The surface this binder covers is made of helices and the loops beside them, with acidic side chains along two stretches and a cluster of phenylalanines nearby. It belongs to a ribonuclease inhibitor from Bacteroidota, or possibly one domain of that protein. The binder is a helical miniprotein of 76 residues. Nothing here has been tested at the bench: all structures and all changes in binding are computed.

Target sequence: MKINKETKALTIQGDLITDIHSFYQQINCLFMHQEDWRIGDSLDALEDLLYGNYGILKLHNGIELIWKNHQSSANALGLELTRNYYLKKIEPGSRFNKPFFKQQLAELEAGRGLTYFDKIVEIIRSHENVQLYLV

Starting binder: QRRLYRLKRLFRQYLENEGITEEELREILRELVEAFKNEEELEEFKQYFTQRYPPTERMEQFFRRLREAYEAKRAQ

Predicted complex (target, then binder):
């Protein structure tokens, strides 16, 4: 299989990201255009994409991922969204591990936790095949 | 390294969800012990989680069982 030696540039339109789903819509559009399947709306799915080199990652040695208007995304995926994300996991009837997520929520409220935006950035930056630019 | 990545994901799911069976947990333990080349890889796996998550009873119990299974395998 031939791998394109040139780095491919992909652009996230950060001002179009208003929630978790809209973020993954952009990821699927940018990375999975050629595939007949899509990743789900989860941090695990994002990790799987980047580690597994699915989609456009199969065709290039590296990706420059340019996140335009990233502050808009950071605000949309910020403290309020992240708090509600954890609160949903600890609701009565949830099948998630409630003590685990209560602790994550406590760390967030204490100012030591990561927002959902921060978690995405950490995941992307932990993969050497992708260079992230926040602009 | 792909095997260890998959096992990290499975263990994260174990931490985050109810309903993981004992059989599933034993499978994760067996696969981890088989995948580690040495004790350093076991410690790196443990450190990955202890650096990212506050300690929980589930996590502490799992790492105790992992250590026991690893040492039992090495004694063969």
């Amino acid at each position: 299989m031939k791998i394109n030696k040139e780095t491919k540039a992909l652009t996230i339109q950060g001002d179009l990201i208003t929630d978790i789903h809209s973020f993954y819509q952009q990821i699927n559009c940018l990375f999975m255009h050629q595939e007949d399947w899509r990743i789900g709306d989860s941090l695990d799915a994002l990790e799987d994409l980047l580690y597994g080199n699915y989609g456009i990652l199969k065709l290039h040695n590296g990706i420059e991922l340019i996140w335009k208007n990233h502050q808009s995304s950071a605000n949309a995926l910020g403290l309020e969204l992240t708090r509600n994300y954890y609160l949903k996991k600890i609701e009565p009837g949830s099948r998630f591990n409630k003590p685990f997520f209560k602790q994550q929520l406590a760390e967030l409220e204490a100012g030591r936790g990561l927002t959902y935006f921060d978690k995405i950035v950490e995941i992307i930056r932990s993969h050497e095949n992708v260079q992230l630019y926040l602009v | 390294q792909r095997r260890l990545y998959r096992l990290k994901r499975l263990f994260r799911q174990y931490l985050e969800n109810e309903g993981i069976t004992e059989e599933e947990l034993r499978e994760i333990l067996r696969e981890l012990v088989e995948a580690f080349k040495n004790e350093e890889e076991l410690e790196e796996f443990k450190q990955y989680f202890t650096q990212r998550y506050p300690p929980t009873e589930r996590m502490e119990q799992f790492f105790r069982r992992l250590r026991e299974a690893y040492e039992a395998k090495r004694a063969q």

Each trial mutates the incumbent, the best design so far, and is judged against it.

Trial 1 changes the binder's glutamate 16 to tyrosine. Glu16, in the first helix, packs against the target's Phe101, makes a backbone hydrogen bond with Asn97 and lies near the like-charged Asp44. The variant is predicted to bind more weakly and is dropped. It has no reliable pose, so one can only guess that the ring fits poorly.

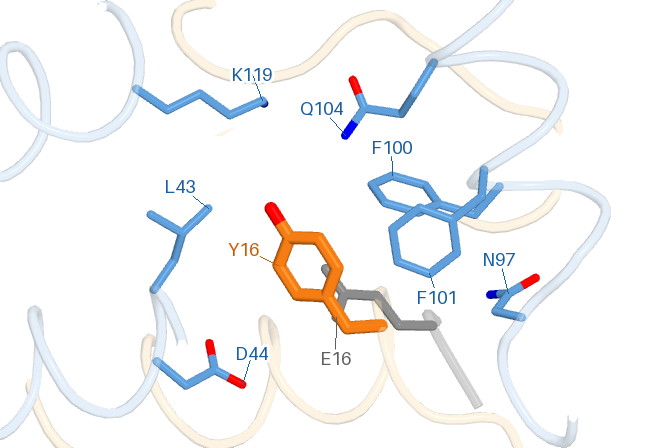
Glutamate 16 to tyrosine, with the old side chain gray, the new one orange and target residues, including Asp44, Asn97 and Phe101, blue. The close-ups each come from a single predicted structure, whose polar contacts are dashed; the text follows the consensus of the predictions, so the two can differ.

Trial 2 turns glutamate 18 to arginine, in a loop where the glutamate rests against the target's Arg95. Predicted binding is weaker, and the incumbent stays. No placement is convincing, but repulsion between the arginines is a plausible cause.

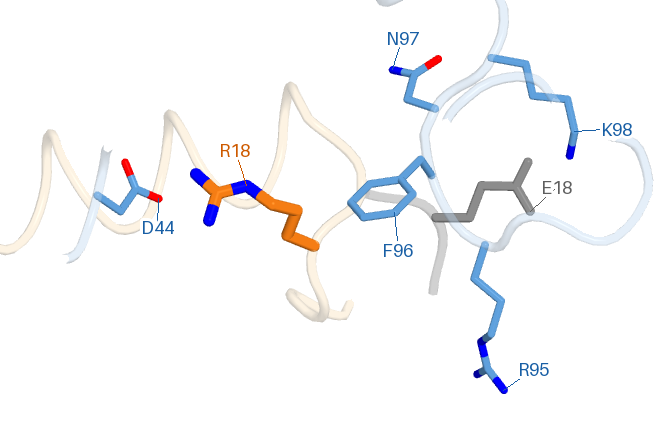
Glutamate 18 to arginine, laid onto the earlier pose near the target's Arg95.

Trial 3 mutates tyrosine 48 to glutamate in the third helix, where the ring just grazes the target's Glu47. This variant is predicted to bind more weakly and is discarded. Its pose is uncertain, though an acid beside Glu47 would probably be unwelcome.

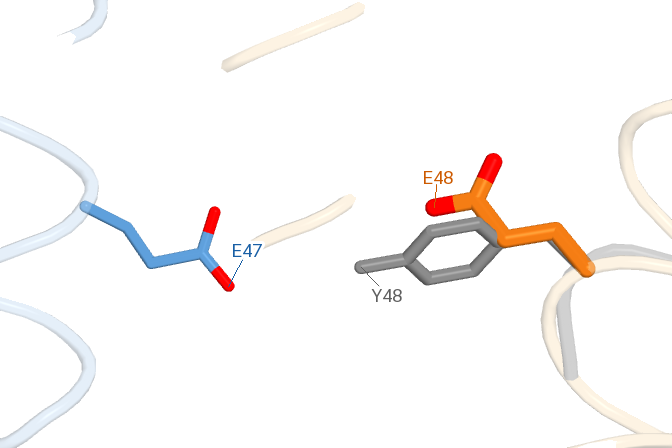
Tyrosine 48 to glutamate, laid onto the earlier pose beside the target's Glu47.

Trial 4 takes proline 55 to glycine. This loop proline only brushes the target's Gln103. The design is predicted to bind far more tightly and becomes the incumbent. Gly55 itself only skims Gln103 and Glu107, but the binder's Arg9 gains packing and a salt bridge with Asp44, its Tyr53 settles against Gln104, and its Glu16 eases away from Asp44. Removing the rigid proline may let the whole binder seat better.

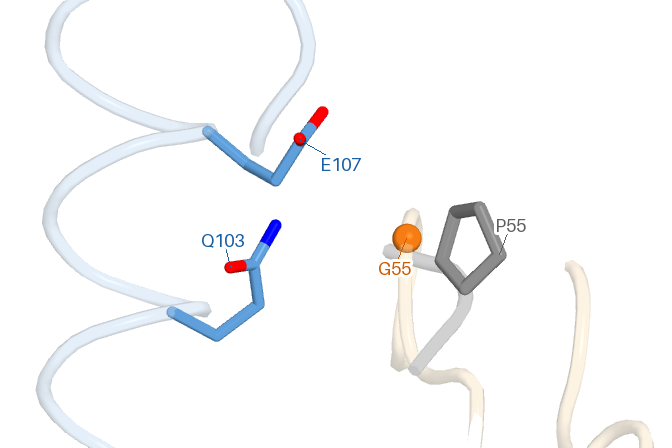
Proline 55 to glycine near the target's Gln103 and Glu107, with the old binder laid onto the new pose.

Trial 5 combines glutamate 18 to isoleucine with tyrosine 53 to histidine. Glu18 now makes a backbone hydrogen bond with the target's Arg95, while Tyr53 lies against Phe100 and Gln104. The pair is predicted to bind far more weakly and is rejected. No dependable pose emerges, and the blame cannot be divided between the mutations.

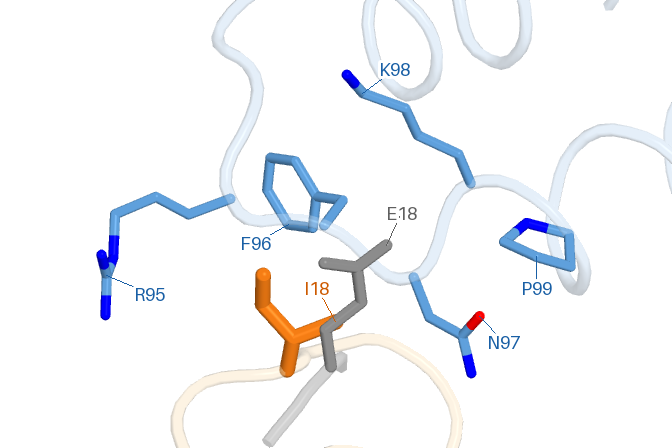
Glutamate 18 to isoleucine beside the target's Arg95, Phe96 and Asn97.

Trial 6 pairs arginine 12 to alanine with leucine 15 to asparagine, both in the first helix. Arg12 forms a salt bridge with the target's Asp44; Leu15 covers Phe100 and hydrogen-bonds to Asn97 through its backbone. Far weaker binding is predicted, so neither is kept. The pose is unresolved, and the loss of the charge pair, the hydrophobic cover or both could be responsible.

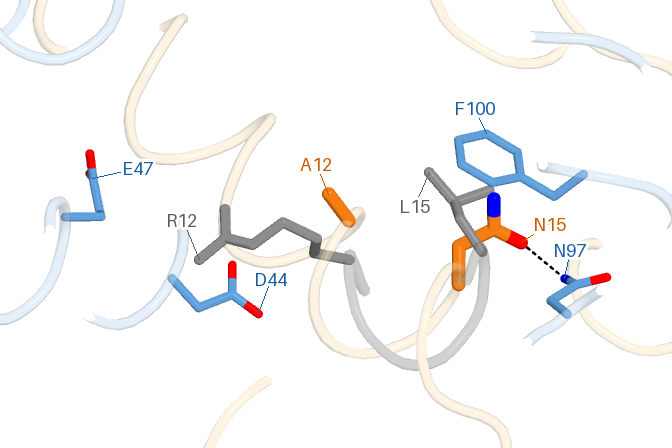
Arginine 12 to alanine and leucine 15 to asparagine, near the target's Asp44 and Phe100.

Trial 7 changes arginine 58 to glutamine in the fourth helix, where the arginine scarcely reaches the target's Asn97. The variant is predicted to bind more tightly and takes over as incumbent. Gln58 hydrogen-bonds to Asn97, suggesting that a shorter, neutral amide suits this partner. Elsewhere, the binder's Arg52 gains a hydrogen bond to Ser126, while its Arg2 loses a backbone bond to the target's Tyr51.

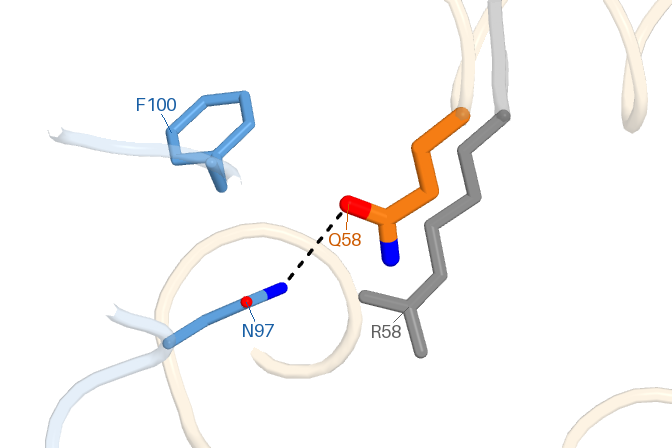
Arginine 58 to glutamine beside the target's Asn97 and Phe100.

Trial 8 mutates asparagine 17 to arginine, a loop position in glancing contact with the target's Arg95, Phe96 and Asn97. Binding is predicted to weaken, and Asn17 stays. The arginine makes the same faint contacts; the binder's Arg2 regains its bond to Tyr51, but Arg9 loses its salt bridge with Asp44. Added positive charge near Arg95 may unsettle the fit.

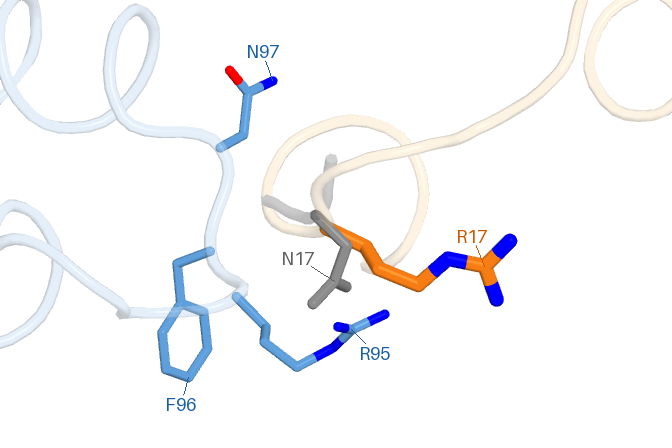
Asparagine 17 to arginine beside the target's Arg95, Phe96 and Asn97.

Trial 9 turns tyrosine 5 to arginine. In the first helix, Tyr5 packs against the target's Glu47 and Tyr51 and hydrogen-bonds to both the side chain and backbone of Asp48. The mutant is predicted to bind more weakly and is set aside. Arg5 keeps only the packing on Tyr51, and the binder's Arg9 and Arg52 let go of Asp44 and Ser126, respectively. Even among acids, a ring with a hydroxyl apparently serves better here than a positive charge.

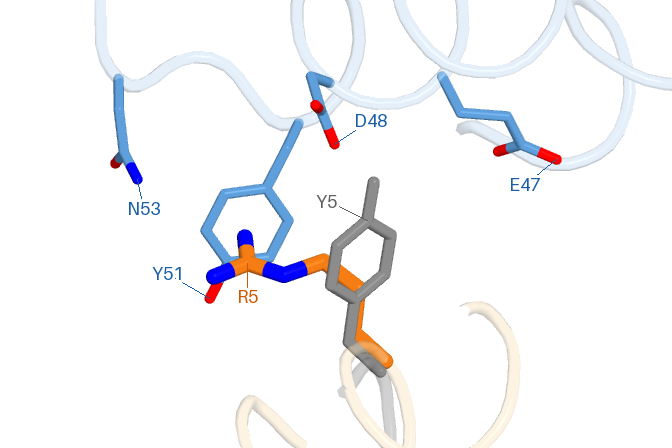
Tyrosine 5 to arginine among the target's Glu47, Asp48 and Tyr51.

Trial 10 takes glutamate 16 to alanine. In the incumbent, Glu16 again lies close to the target's Asp44, while still touching Phe101 and Asn97. The prediction is much weaker binding, and the mutation is dropped. With no trustworthy pose the cause is unclear, but lost packing on Phe101 may outweigh any relief from repulsion.

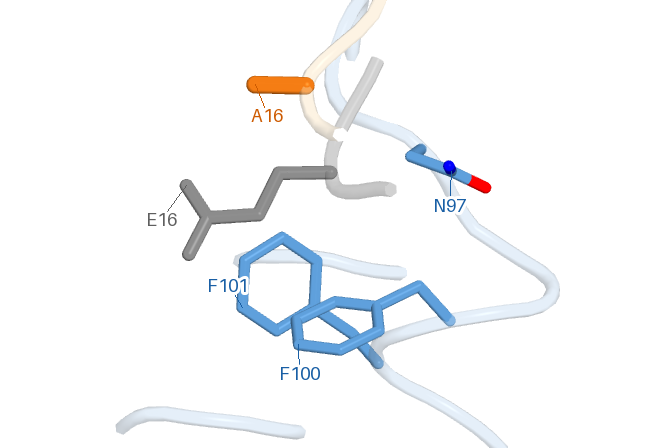
Glutamate 16 to alanine near the target's Asn97, Phe100 and Phe101.

Trial 11 changes glutamate 16 to lysine, reversing the charge of that same residue between the target's Asp44 and Phe101. It is predicted to bind far more weakly, leaving Glu16 in place. Lys16 does form a salt bridge with Asp44, but in a different pose, without the Asn97 and Phe101 contacts. Since tyrosine, alanine and lysine all fare worse, glutamate's particular fit probably matters more than the nearby like charge.

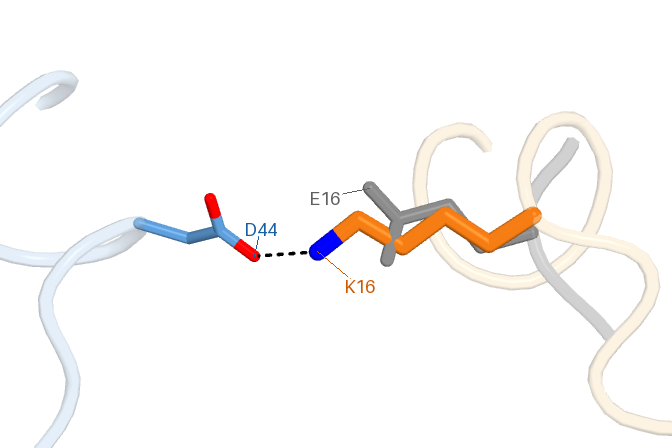
Glutamate 16 to lysine near the target's Asp44, with the old binder laid onto the new pose.

Trial 12 mutates tyrosine 53 to threonine on the loop that lies against the target's Phe100 and Gln104. The variant is predicted to bind more weakly and is not kept. Thr53 touches the same residues, so the contacts alone do not explain the loss; tyrosine's broad ring may simply cover them better.

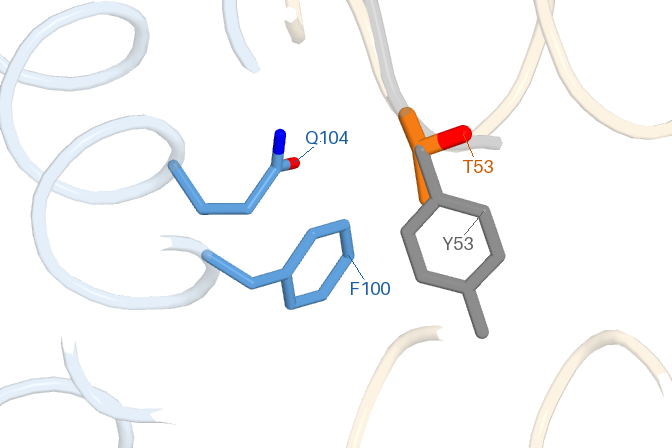
Tyrosine 53 to threonine against the target's Phe100 and Gln104.

Trial 13 joins tyrosine 5 to arginine with asparagine 17 to threonine. Tyr5 engages the target's Glu47, Asp48 and Tyr51, while Asn17 skims the loop from Arg95 to Asn97. Predicted binding weakens, and the incumbent stands. Arg5 again holds only Tyr51, and Thr17 stays peripheral. The binder's Arg9 loses Asp44, and its Pro54 loses a backbone hydrogen bond to Gln104. Arg5 could account for the result, as in trial 9, leaving threonine's effect unknown.

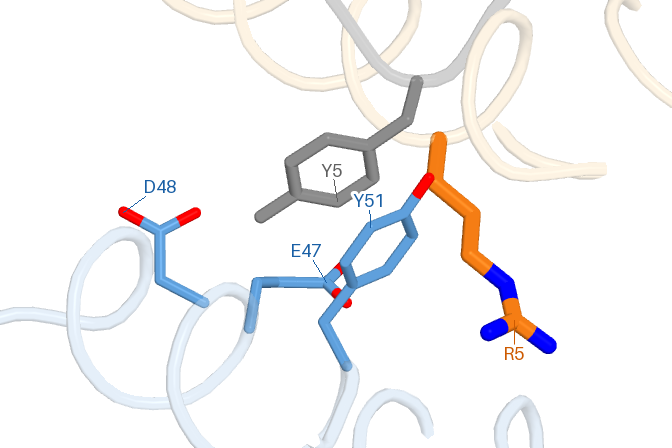
Tyrosine 5 to arginine beside the target's Glu47, Asp48 and Tyr51.

Trial 14 makes glutamine 13 to histidine together with threonine 56 to serine. Gln13, in the first helix, has no lasting target contact; the loop residue Thr56 packs on Phe100 and hydrogen-bonds to Gln104. This design is predicted to bind more tightly, and both mutations enter the incumbent. His13 also makes no steady contact. Ser56 keeps Phe100 but gives up the hydrogen bond, while the binder's Glu57 now packs against Gln103. This trial alone cannot say which mutation helps.

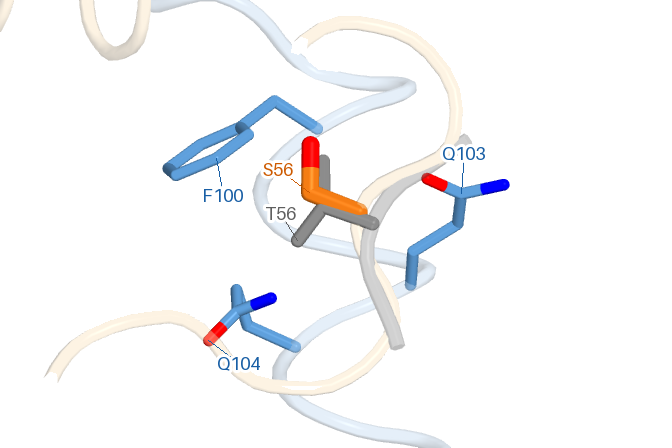
Threonine 56 to serine near the target's Phe100, Gln103 and Gln104.

Trial 15 tries asparagine 17 to arginine on the new incumbent, where the asparagine still only grazes the target's Arg95, Phe96 and Asn97. Again the variant is predicted to bind more weakly and is rejected. Arg17 now packs on Phe96, but the binder's Arg9 loses its packing on Asp44. In both backgrounds, this arginine seems to disturb the first helix's hold.

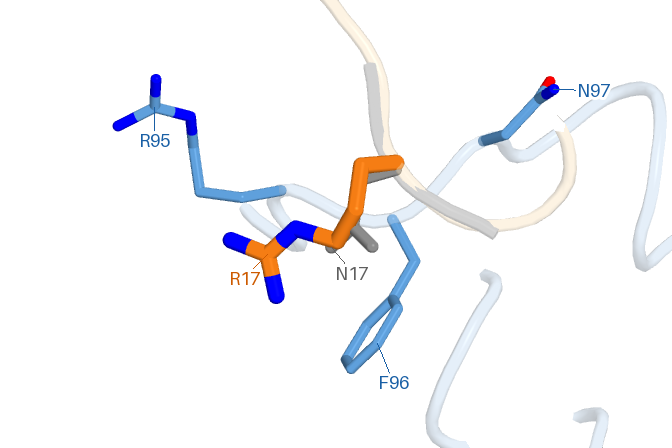
Asparagine 17 to arginine next to the target's Phe96, with Arg95 and Asn97 alongside.

Trial 16 changes glycine 55 to asparagine, where the glycine lightly touches the target's Gln103 and Glu107. Predicted binding is essentially unchanged, so Gly55 stays. Asn55 packs on and hydrogen-bonds to Glu107, and its backbone bonds to Gln103. However, the binder's Arg52 and Glu57 lose hydrogen bonds to the Glu122 backbone and Gln103, respectively. The exchange seems to balance, suggesting that trial 4 owed more to removing proline than to glycine's small size.

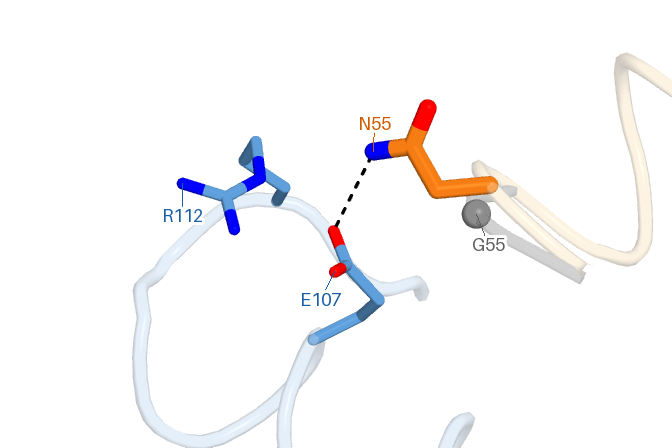
Glycine 55 to asparagine near the target's Glu107 and Arg112.

Trial 17 returns serine 56 to threonine, keeping His13. The serine rests on the target's Phe100. The reversion is predicted to bind more weakly, and Ser56 remains. Thr56 restores the hydrogen bond to Gln104, but the binder's Glu57 loses its bond to Gln103 and Arg9 its packing on Asp44. This isolates a benefit from serine, perhaps because threonine's extra methyl group constrains the loop.

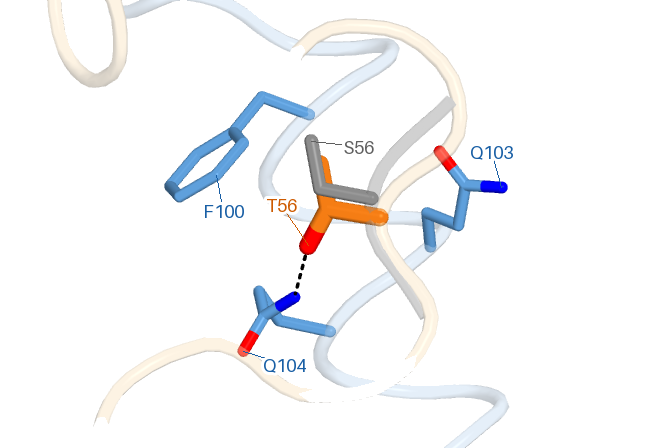
Serine 56 to threonine near the target's Phe100, Gln103 and Gln104.

Trial 18 mutates the binder's glutamine 51 to arginine in the third helix, where the glutamine hardly reaches the target's Leu114 and Glu122. The variant is predicted to bind more tightly and becomes the incumbent. Arg51 packs against Glu122 and forms a salt bridge with it. That pairing probably outweighs what is lost: the binder's Arg9 packing on Asp44, and the hydrogen bonds from Arg52 to the Glu122 backbone and from Glu57 to Gln103.

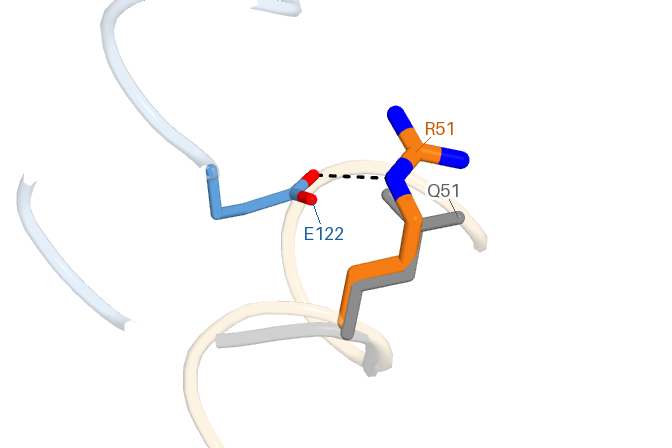
Glutamine 51 to arginine beside the target's Glu122.

This incumbent is the best design overall, carrying His13, Arg51, Gly55, Ser56 and Gln58. It is predicted to bind far more tightly than the starting binder, with a confidently modelled interface.

Final binder: QRRLYRLKRLFRHYLENEGITEEELREILRELVEAFKNEEELEEFKQYFTRRYPGSEQMEQFFRRLREAYEAKRAQ

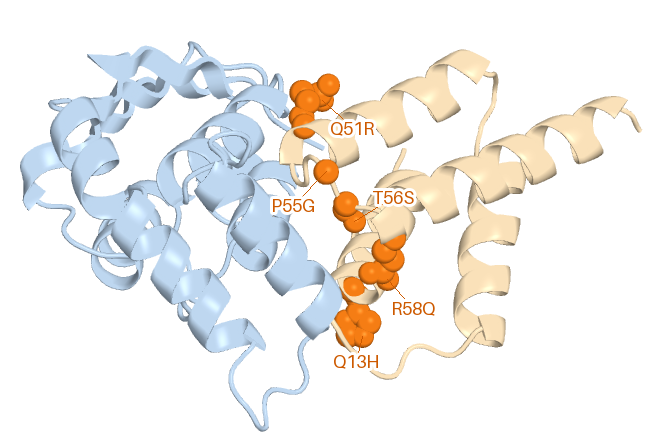
The final complex, with the target pale blue, the binder pale orange and side chains that differ from the start as orange spheres.

The predictions favor a binder that meets the target's acids with well-placed arginines: Arg9 at Asp48, Arg12 at Asp44, Arg51 at Glu122, and Arg52 at both Glu47 and Glu122. Binder tyrosines are preferred at position 5, against Asp48 and Tyr51, and at position 48, hydrogen-bonded to Glu47. The target's Phe100 is covered by the hydrophobic Leu15 and aromatic Tyr53, with a small serine at 56. Glutamate is favored at binder position 16, against Phe101, and at 18, paired with Arg95, while a neutral amide at 58 suits Asn97. Position 55 does best with glycine or asparagine, in a loop whose backbone bonds to the target's Gln103 and Gln104.

The predictions disfavor proline at binder position 55, threonine at 53 or 56, an acid at 48, and arginine at 5, 17 or 18. They also caution against replacing Glu16 merely because it sits near an acid: on this surface, a new salt bridge or hydrogen bond appears to help only when the rest of the binder stays well seated.